The target is a winged helix-turn-helix transcriptional regulator from Pseudomonadota.

Target sequence: PDLSKRMLTQTLRDLERDGYIARTVYPTKPPSVEYRLTDLGGTLMEPLAVLIRWAERSHAEIEAARVRFDGGSVG

Starting minibinder sequence: PPPKPPKPTLRRYRRVNRRIANAAALAGPGRLARIFQGVDGILEILEEFDDDNEEFIAAAVALGPLYDRVDELLRQQ

Co-folded model of the target and the binder:
């Protein structure tokens, strides 16, 4: 709740910088901002679903491998 | 400027976003994971703290189609 809004605003700038969302500022009183998902942003939909399926399937094995590498276990 | 999504909608966006952020972080600490972890913070402030920040609302609305489609794809077997 006390996250810096400056840090959260940086997240929006990163999304915009990567071209996933597009920002439009309207000269209203007070000024208003709209975002839209770009075509490029839309191309993330399927890769993200695939990534989630892979990650959730692989999570335990990856974590076990990390533990072994970090010197907590012998193989 | 779009209206703030209702809390049940924000909860659903947040569930999907957390799955994205967790999957990206498992793959490695990188830009994608950092971005979606940041989006979790945006969605949290909108849902749990009743913040009406117009820019954050606009971002949540813009990302809605991404969450809708990812959620749909994950429900397909």
């Amino acid at each position: 709740p006390d996250l810096s809004k400056r840090m959260l605003t940086q997240t929006l700038r990163d999304l915009e910088r990567d071209g996933y969302i597009a920002r439009t500022v309207y000269p209203t009183k007070p000024p208003s901002v709209e975002y839209r998902l770009t075509d490029l942003g839309g191309t993330l939909m399927e890769p993200l679903a695939v990534l989630i399926r892979w990650a959730e399937r692989s999570h335990a094995e990856i974590e076990a491998a990390r533990v072994r590498f970090d010197g907590g276990s012998v193989g | 400027p779009p209206p703030k999504p209702p809390k049940p909608t924000l909860r659903r966006y947040r569930r999907v976003n957390r799955r994205i952020a967790n999957a990206a972080a498992l793959a490695g600490p990188g830009r994608l994971a950092r971005i979606f972890q940041g989006v979790d913070g945006i969605l949290e402030i909108l849902e749990e703290f009743d913040d009406d920040n117009e820019e954050f609302i606009a971002a949540a609305v813009a990302l809605g189609p991404l969450y809708d489609r990812v959620d749909e794809l994950l429900r397909q077997q």

All structures and binding effects described here are computed estimates that only experiments could confirm.

The first mutant, Y13W, is predicted to bind far better than the starting design. Position 13 lies in the binder's first helix, and neither tyrosine nor tryptophan keeps a steady contact with the target there. Elsewhere, binder Val70 gains a contact with target Ala49. The larger ring may help settle the binder's own fold, but the contacts do not explain so large a gain. This mutant becomes the incumbent, the design that further replacements are built on and compared with.

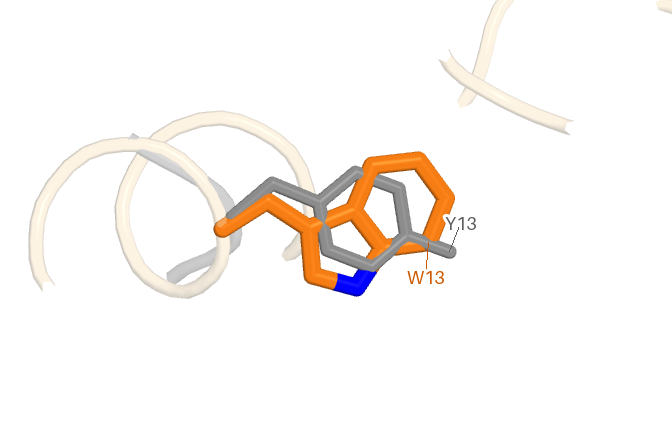
Y13W, with the old side chain in gray and the new one in orange; target residues, blue in the close-ups, are too distant to appear here. Here and below, any dashes link polar atoms that lie close in one sampled model; the text goes by what most predictions agree on, which may be fewer bonds.

I20W+R31T ranks far worse than the incumbent. In helix 1, the binder's new Trp20 still lies against target Leu48 and also reaches Ile52. In helix 2, binder Arg31 forms salt bridges with target Asp14 and Asp18, whereas the short, neutral threonine makes no lasting contact. Losing that charge pairing is a plausible cost, though the bulky tryptophan may share the blame. Neither replacement is kept.

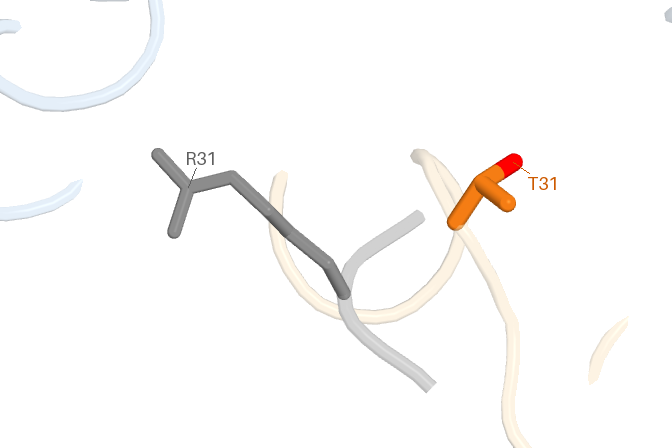
R31T, with the old binder laid onto the new pose and no target residue near enough to draw.

The calculation strongly disfavors R34K, so the arginine stays. At this position in binder helix 2, both arginine and lysine form a salt bridge with target Asp14. Arginine's flat guanidinium group offers more hydrogen-bonding options than lysine's amine, which might matter, but the contacts show no clear cause.

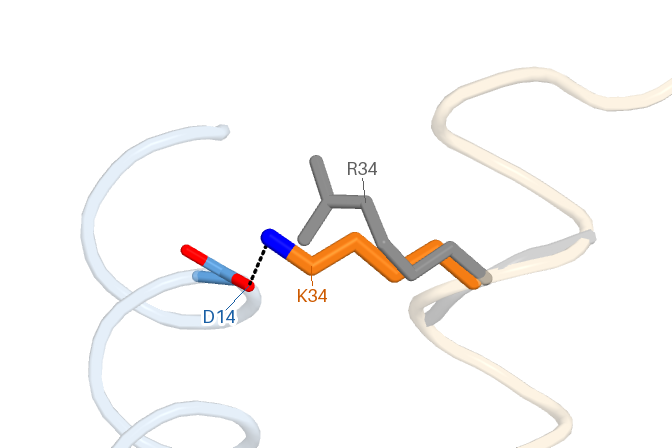
R34K beside target Asp14.

E55D+L74V, both in helix 3, is predicted to impair binding severely and is dropped. Binder Glu55 forms salt bridges with target Arg13 and Arg23, hydrogen-bonds to Tyr35, and rests against Leu12 and Tyr35. Aspartate has the same charge but is one carbon shorter, and it retains only the packing against Tyr35. Binder Val74 touches the same target residues as the leucine it replaces, while binder Arg19 and Ile20 lose their contacts. The shorter reach at position 55 looks like the main problem, although the paired replacement prevents a firm assignment.

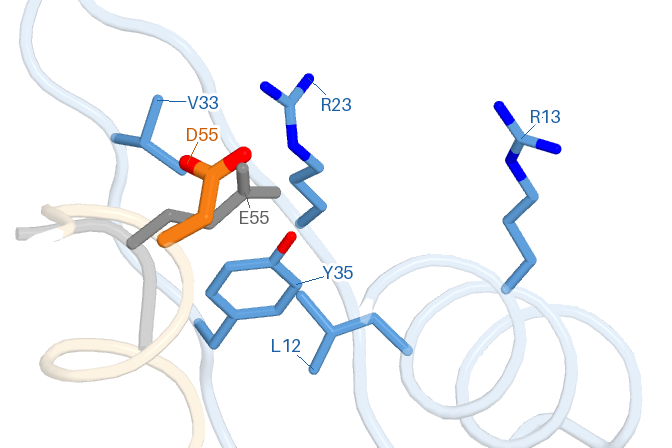
E55D among target Leu12, Arg13, Arg23, Val33 and Tyr35.

With L63V, the design is predicted to bind worse, and the incumbent stands. Binder Leu63, in helix 3, only grazes target Leu15, Ile21 and Leu37, and valine is left brushing Ile21 alone. Small packing gains elsewhere do not compensate. Leucine may fill this hydrophobic space more completely, and it is also generally more at home in a helix than the beta-branched valine.

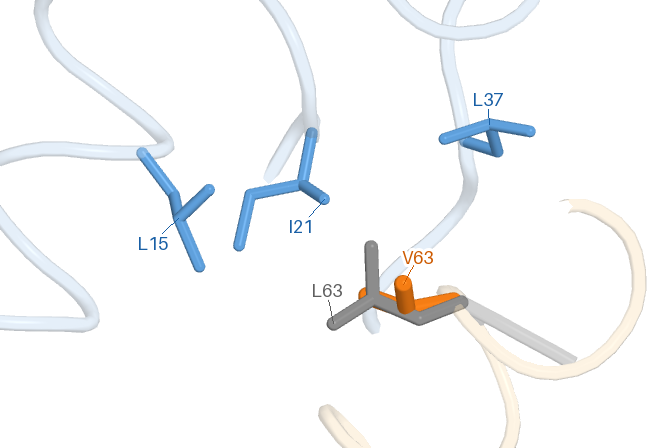
L63V with target Leu15, Ile21 and Leu37.

L32Q ranks about level with the incumbent. In binder helix 2, a glancing contact between Leu32 and target Leu48 gives way to a hydrogen bond between Gln32 and target Asp18. Polar groups must give up water to pair with each other, which may be why the new bond brings no net benefit. The leucine is retained.

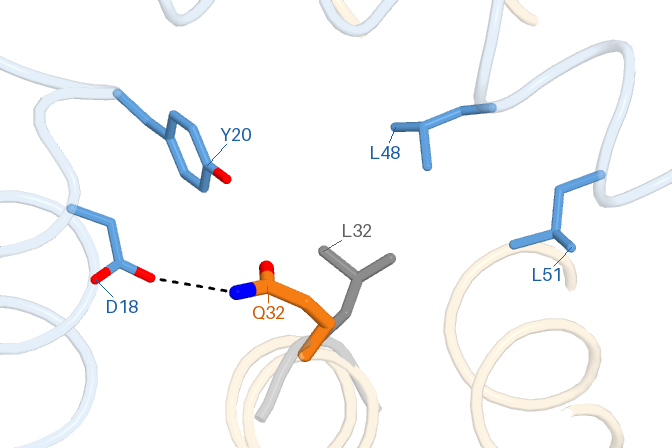
L32Q near target Asp18, Tyr20, Leu48 and Leu51.

F49N leaves predicted binding essentially unchanged and is not adopted. Neither the aromatic ring nor the small polar amide holds a contact with the target from this spot in helix 2, so the interface seems indifferent to the swap.

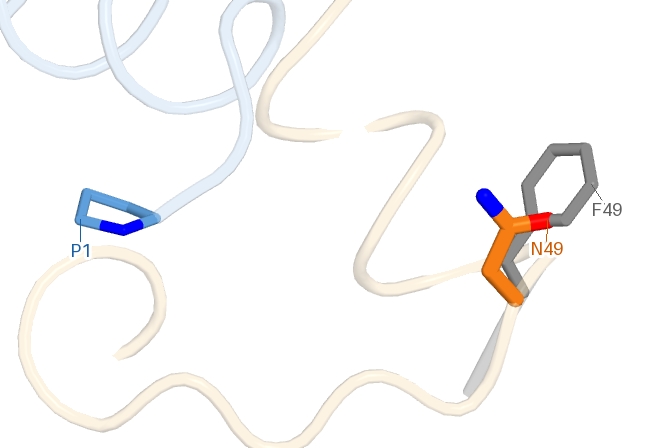
F49N with target Pro1.

Next comes A59E+L66I, which ranks far worse and is discarded. In the incumbent's third helix, Ala59 fits against target Leu12 and Tyr35, and Leu66 sits among target Leu37, Leu44 and Leu48. The mutant cannot be placed on the target with confidence, so its contacts are unknown. A charged glutamate could be hard to fit into the alanine's snug space, and isoleucine's branching could disturb the leucine cluster, but both ideas are conjecture.

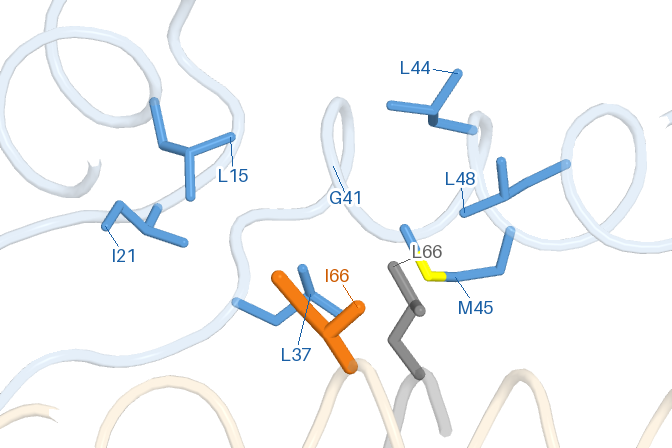
L66I with target Leu15, Ile21, Leu37, Gly41, Leu44, Met45 and Leu48.

P29G+E48V is predicted to improve binding. Position 29 is in the loop between the binder's first two helices, position 48 is in helix 2, and neither steadily touches the target before or after. Glycine frees a backbone that proline constrains, and valine removes a negative charge, so an indirect effect is possible. The contacts offer no explanation, and neither replacement can be credited alone. Both join Y13W in the new incumbent.

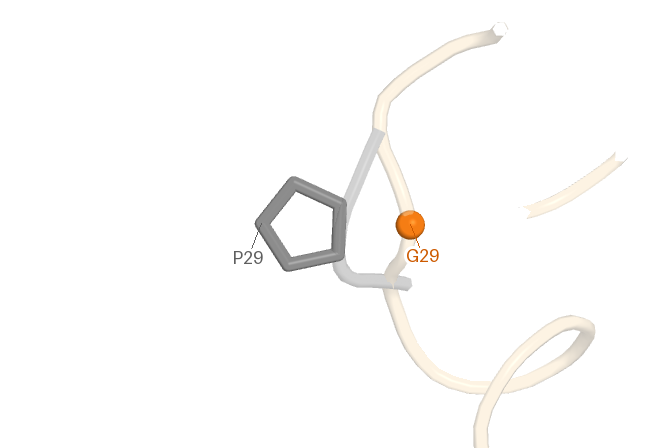
P29G, with no target residue within drawing distance.

The calculation neither favors nor disfavors L43F, and it is not carried forward. Leucine and phenylalanine alike lack a stable target contact at this helix 2 position. The interface shifts only a little, as binder Leu63 settles against target Ile21 and binder Ile42 leaves target Thr11.

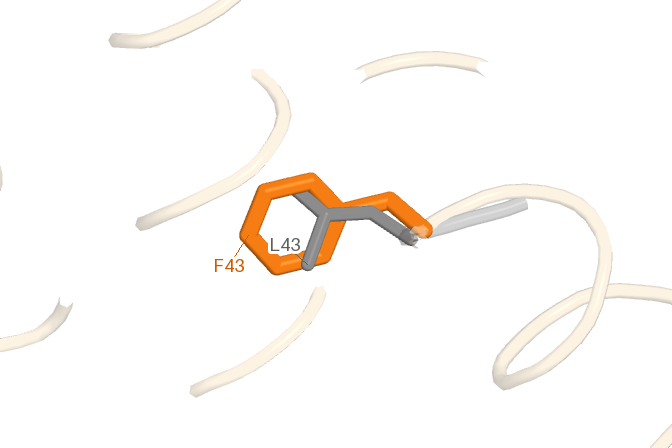
L43F, with no target residue close enough to show.

A24L+I45L ranks about the same as the incumbent, which stays in place. In helix 1, binder Ala24 only skims target Leu51, while leucine makes proper contact with Leu48 and Leu51. In helix 2, the replacement at binder position 45 trades target Leu8 for Lys5. Binder Ala27 also moves from target Trp54 to Leu51. Gains and losses may cancel, or none of these changes may matter much.

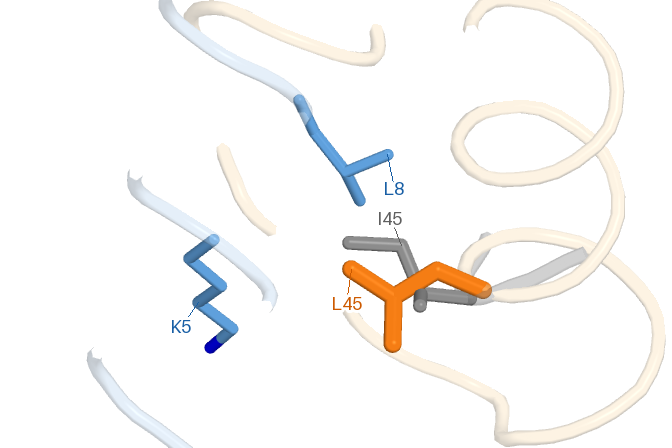
I45L next to target Lys5 and Leu8.

For I35H+V70L, predicted binding hardly moves, and neither replacement is kept. Binder His35, in helix 2, preserves the isoleucine's contacts with target Asp14 and Leu15, adds Tyr20 and hydrogen-bonds to Asp18. Binder Leu70, in helix 3, adds target Leu48 to Met45 and Ala49. Meanwhile, binder Arg31 loses its salt bridge to target Asp14, and binder Leu73 comes away from target Glu46. Those losses may offset what the new side chains add.

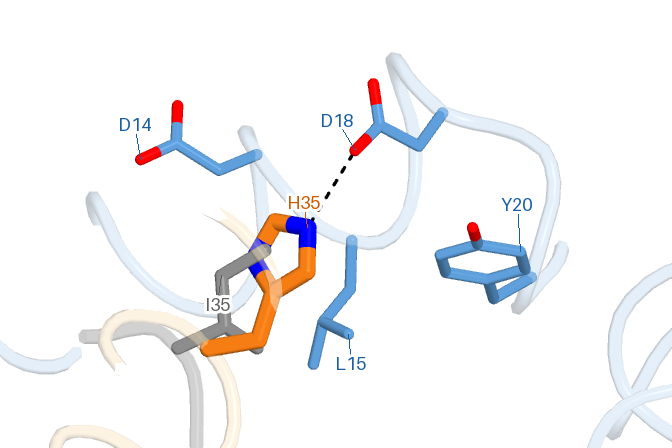
I35H among target Asp14, Leu15, Asp18 and Tyr20.

R19E+L74A makes little difference to the ranking, so the incumbent is unchanged. Binder position 19, in helix 1, still leans on target Ile52, but its salt bridge with target Glu56 becomes a meeting of like charges. In helix 3, binder Ala74 keeps target Ala49 and gains a backbone hydrogen bond to Arg53, while giving up the leucine's packing against Ile52 and Arg53. Binder Val70 and Leu73 pick up target Leu48 and Met45, respectively, perhaps in compensation. Neither original side chain appears essential in this combination.

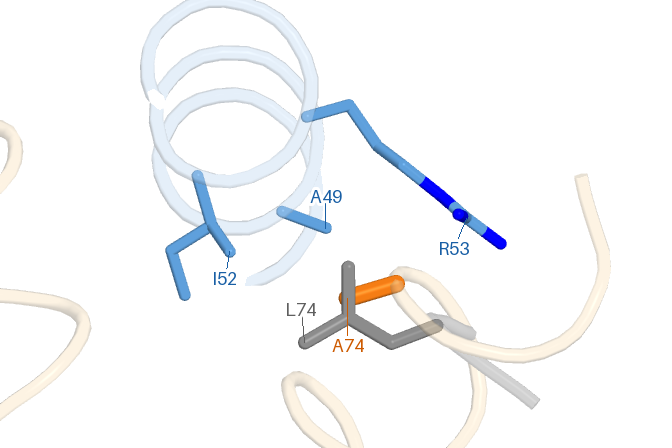
L74A with target Ala49, Ile52 and Arg53.

A23I+L26E, both in helix 1, is predicted to diminish binding sharply and is rejected. Binder Ile23 meets target Leu51 and Ile52 just as alanine does. Binder Leu26, however, nestles among target Trp54, Ala55, His59 and Ile62, and glutamate abandons that patch for a faint touch on Arg66. A carboxylate is a poor match for such a largely nonpolar surface, making L26E the likelier cause, though crowding by Ile23 cannot be excluded.

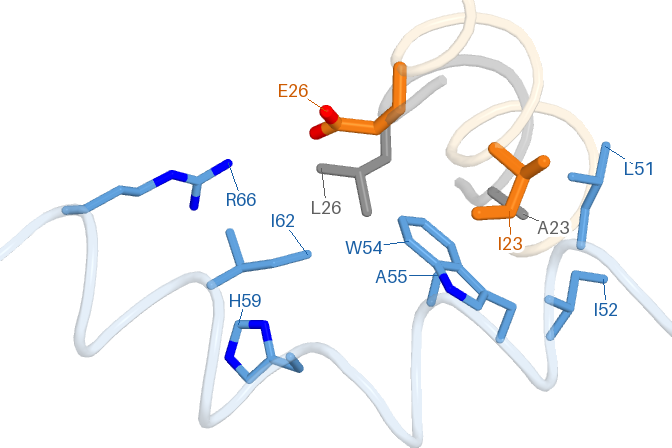
A23I and L26E with target Leu51, Ile52, Trp54, Ala55, His59, Ile62 and Arg66.

The L66K mutant is predicted to bind far worse, and leucine stays. From helix 3, binder Leu66 presses against target Leu44, Met45 and Leu48. Lysine keeps Met45 and reaches Leu37, but loses Leu44 and Leu48. With no other replacement involved, the result belongs to this position. The probable reason is that a charged amine is costly to bury among hydrophobic side chains without an acidic partner.

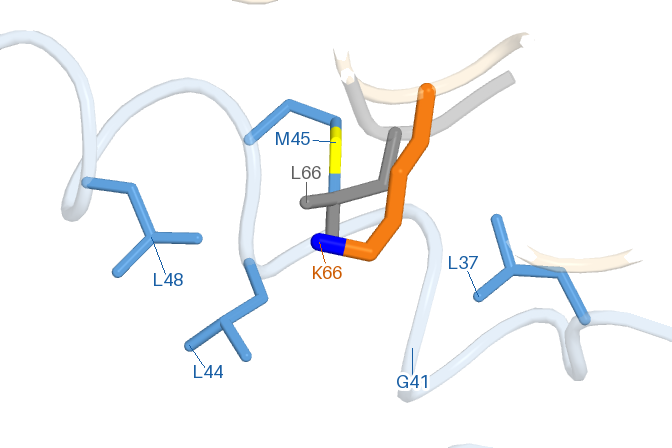
L66K among target Leu37, Gly41, Leu44, Met45 and Leu48.

A62Y is heavily disfavored by the calculation and is set aside. Binder Ala62, in helix 3, lies against target Tyr35 and Arg36. Tyrosine keeps both and adds packing and a hydrogen bond with target Glu34. Farther along the helix, though, binder Leu66 loses target Leu44 and Leu48, and binder Val70 loses target Ala49. The big ring seems to wedge the helix away from its hydrophobic seat, costing more than it gains locally.

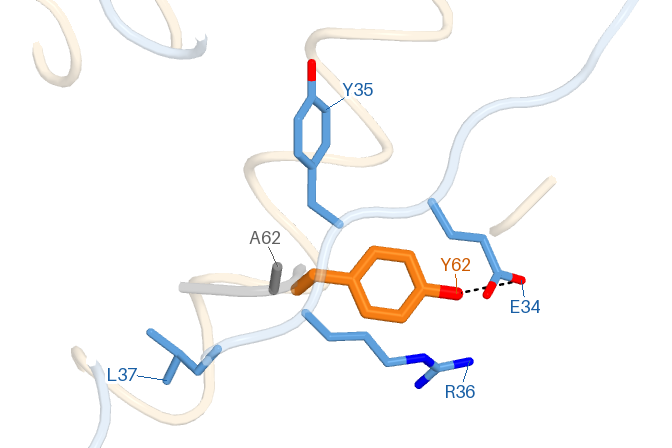
A62Y beside target Glu34, Tyr35, Arg36 and Leu37.

The best design overall is Y13W+P29G+E48V. It is predicted to bind far better than the starting design, with a confidently modelled interface, even though none of its replacements makes steady contact with the target.

Final sequence: PPPKPPKPTLRRWRRVNRRIANAAALAGGGRLARIFQGVDGILEILEVFDDDNEEFIAAAVALGPLYDRVDELLRQQ

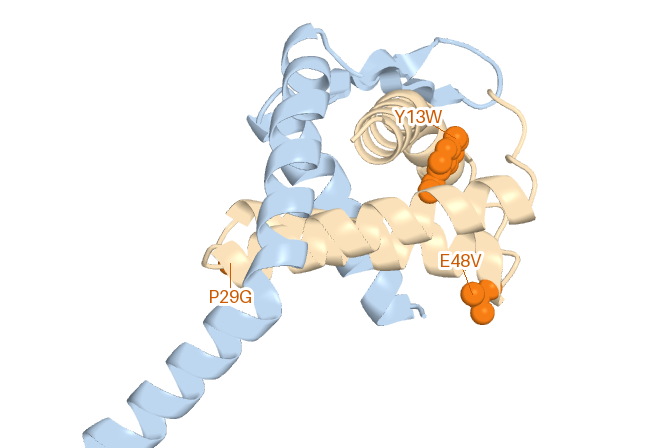
The whole final complex, with the target in pale blue, the binder in pale orange and the side chains that differ from the start as orange spheres.

For this target, the predictions favor a binder that covers the hydrophobic surfaces with nonpolar side chains. Binder Leu66 on target Leu44, Met45 and Leu48 is the clearest case, and binder Leu26 near target Trp54 and Ile62 is probably another. Binder Ile20, Ala23, Ile42, Phe56, Val70 and Leu73 extend that packing, and leucine is preferred to valine at position 63. Facing target Tyr35, a small side chain is favored at binder position 62, and possibly at 59. Long charged side chains appear to suit the polar contacts: binder Glu55 for target Arg13 and Arg23, binder Arg31 for target Asp18, and binder Arg34 for target Asp14.

The calculations also favor keeping binder Trp13 and the pair Gly29 and Val48, outside the direct interface. They argue against placing charges on the hydrophobic patches, shortening the side chains at binder positions 31, 34 and 55, and adding bulk where helix 3 already lies close to target Tyr35.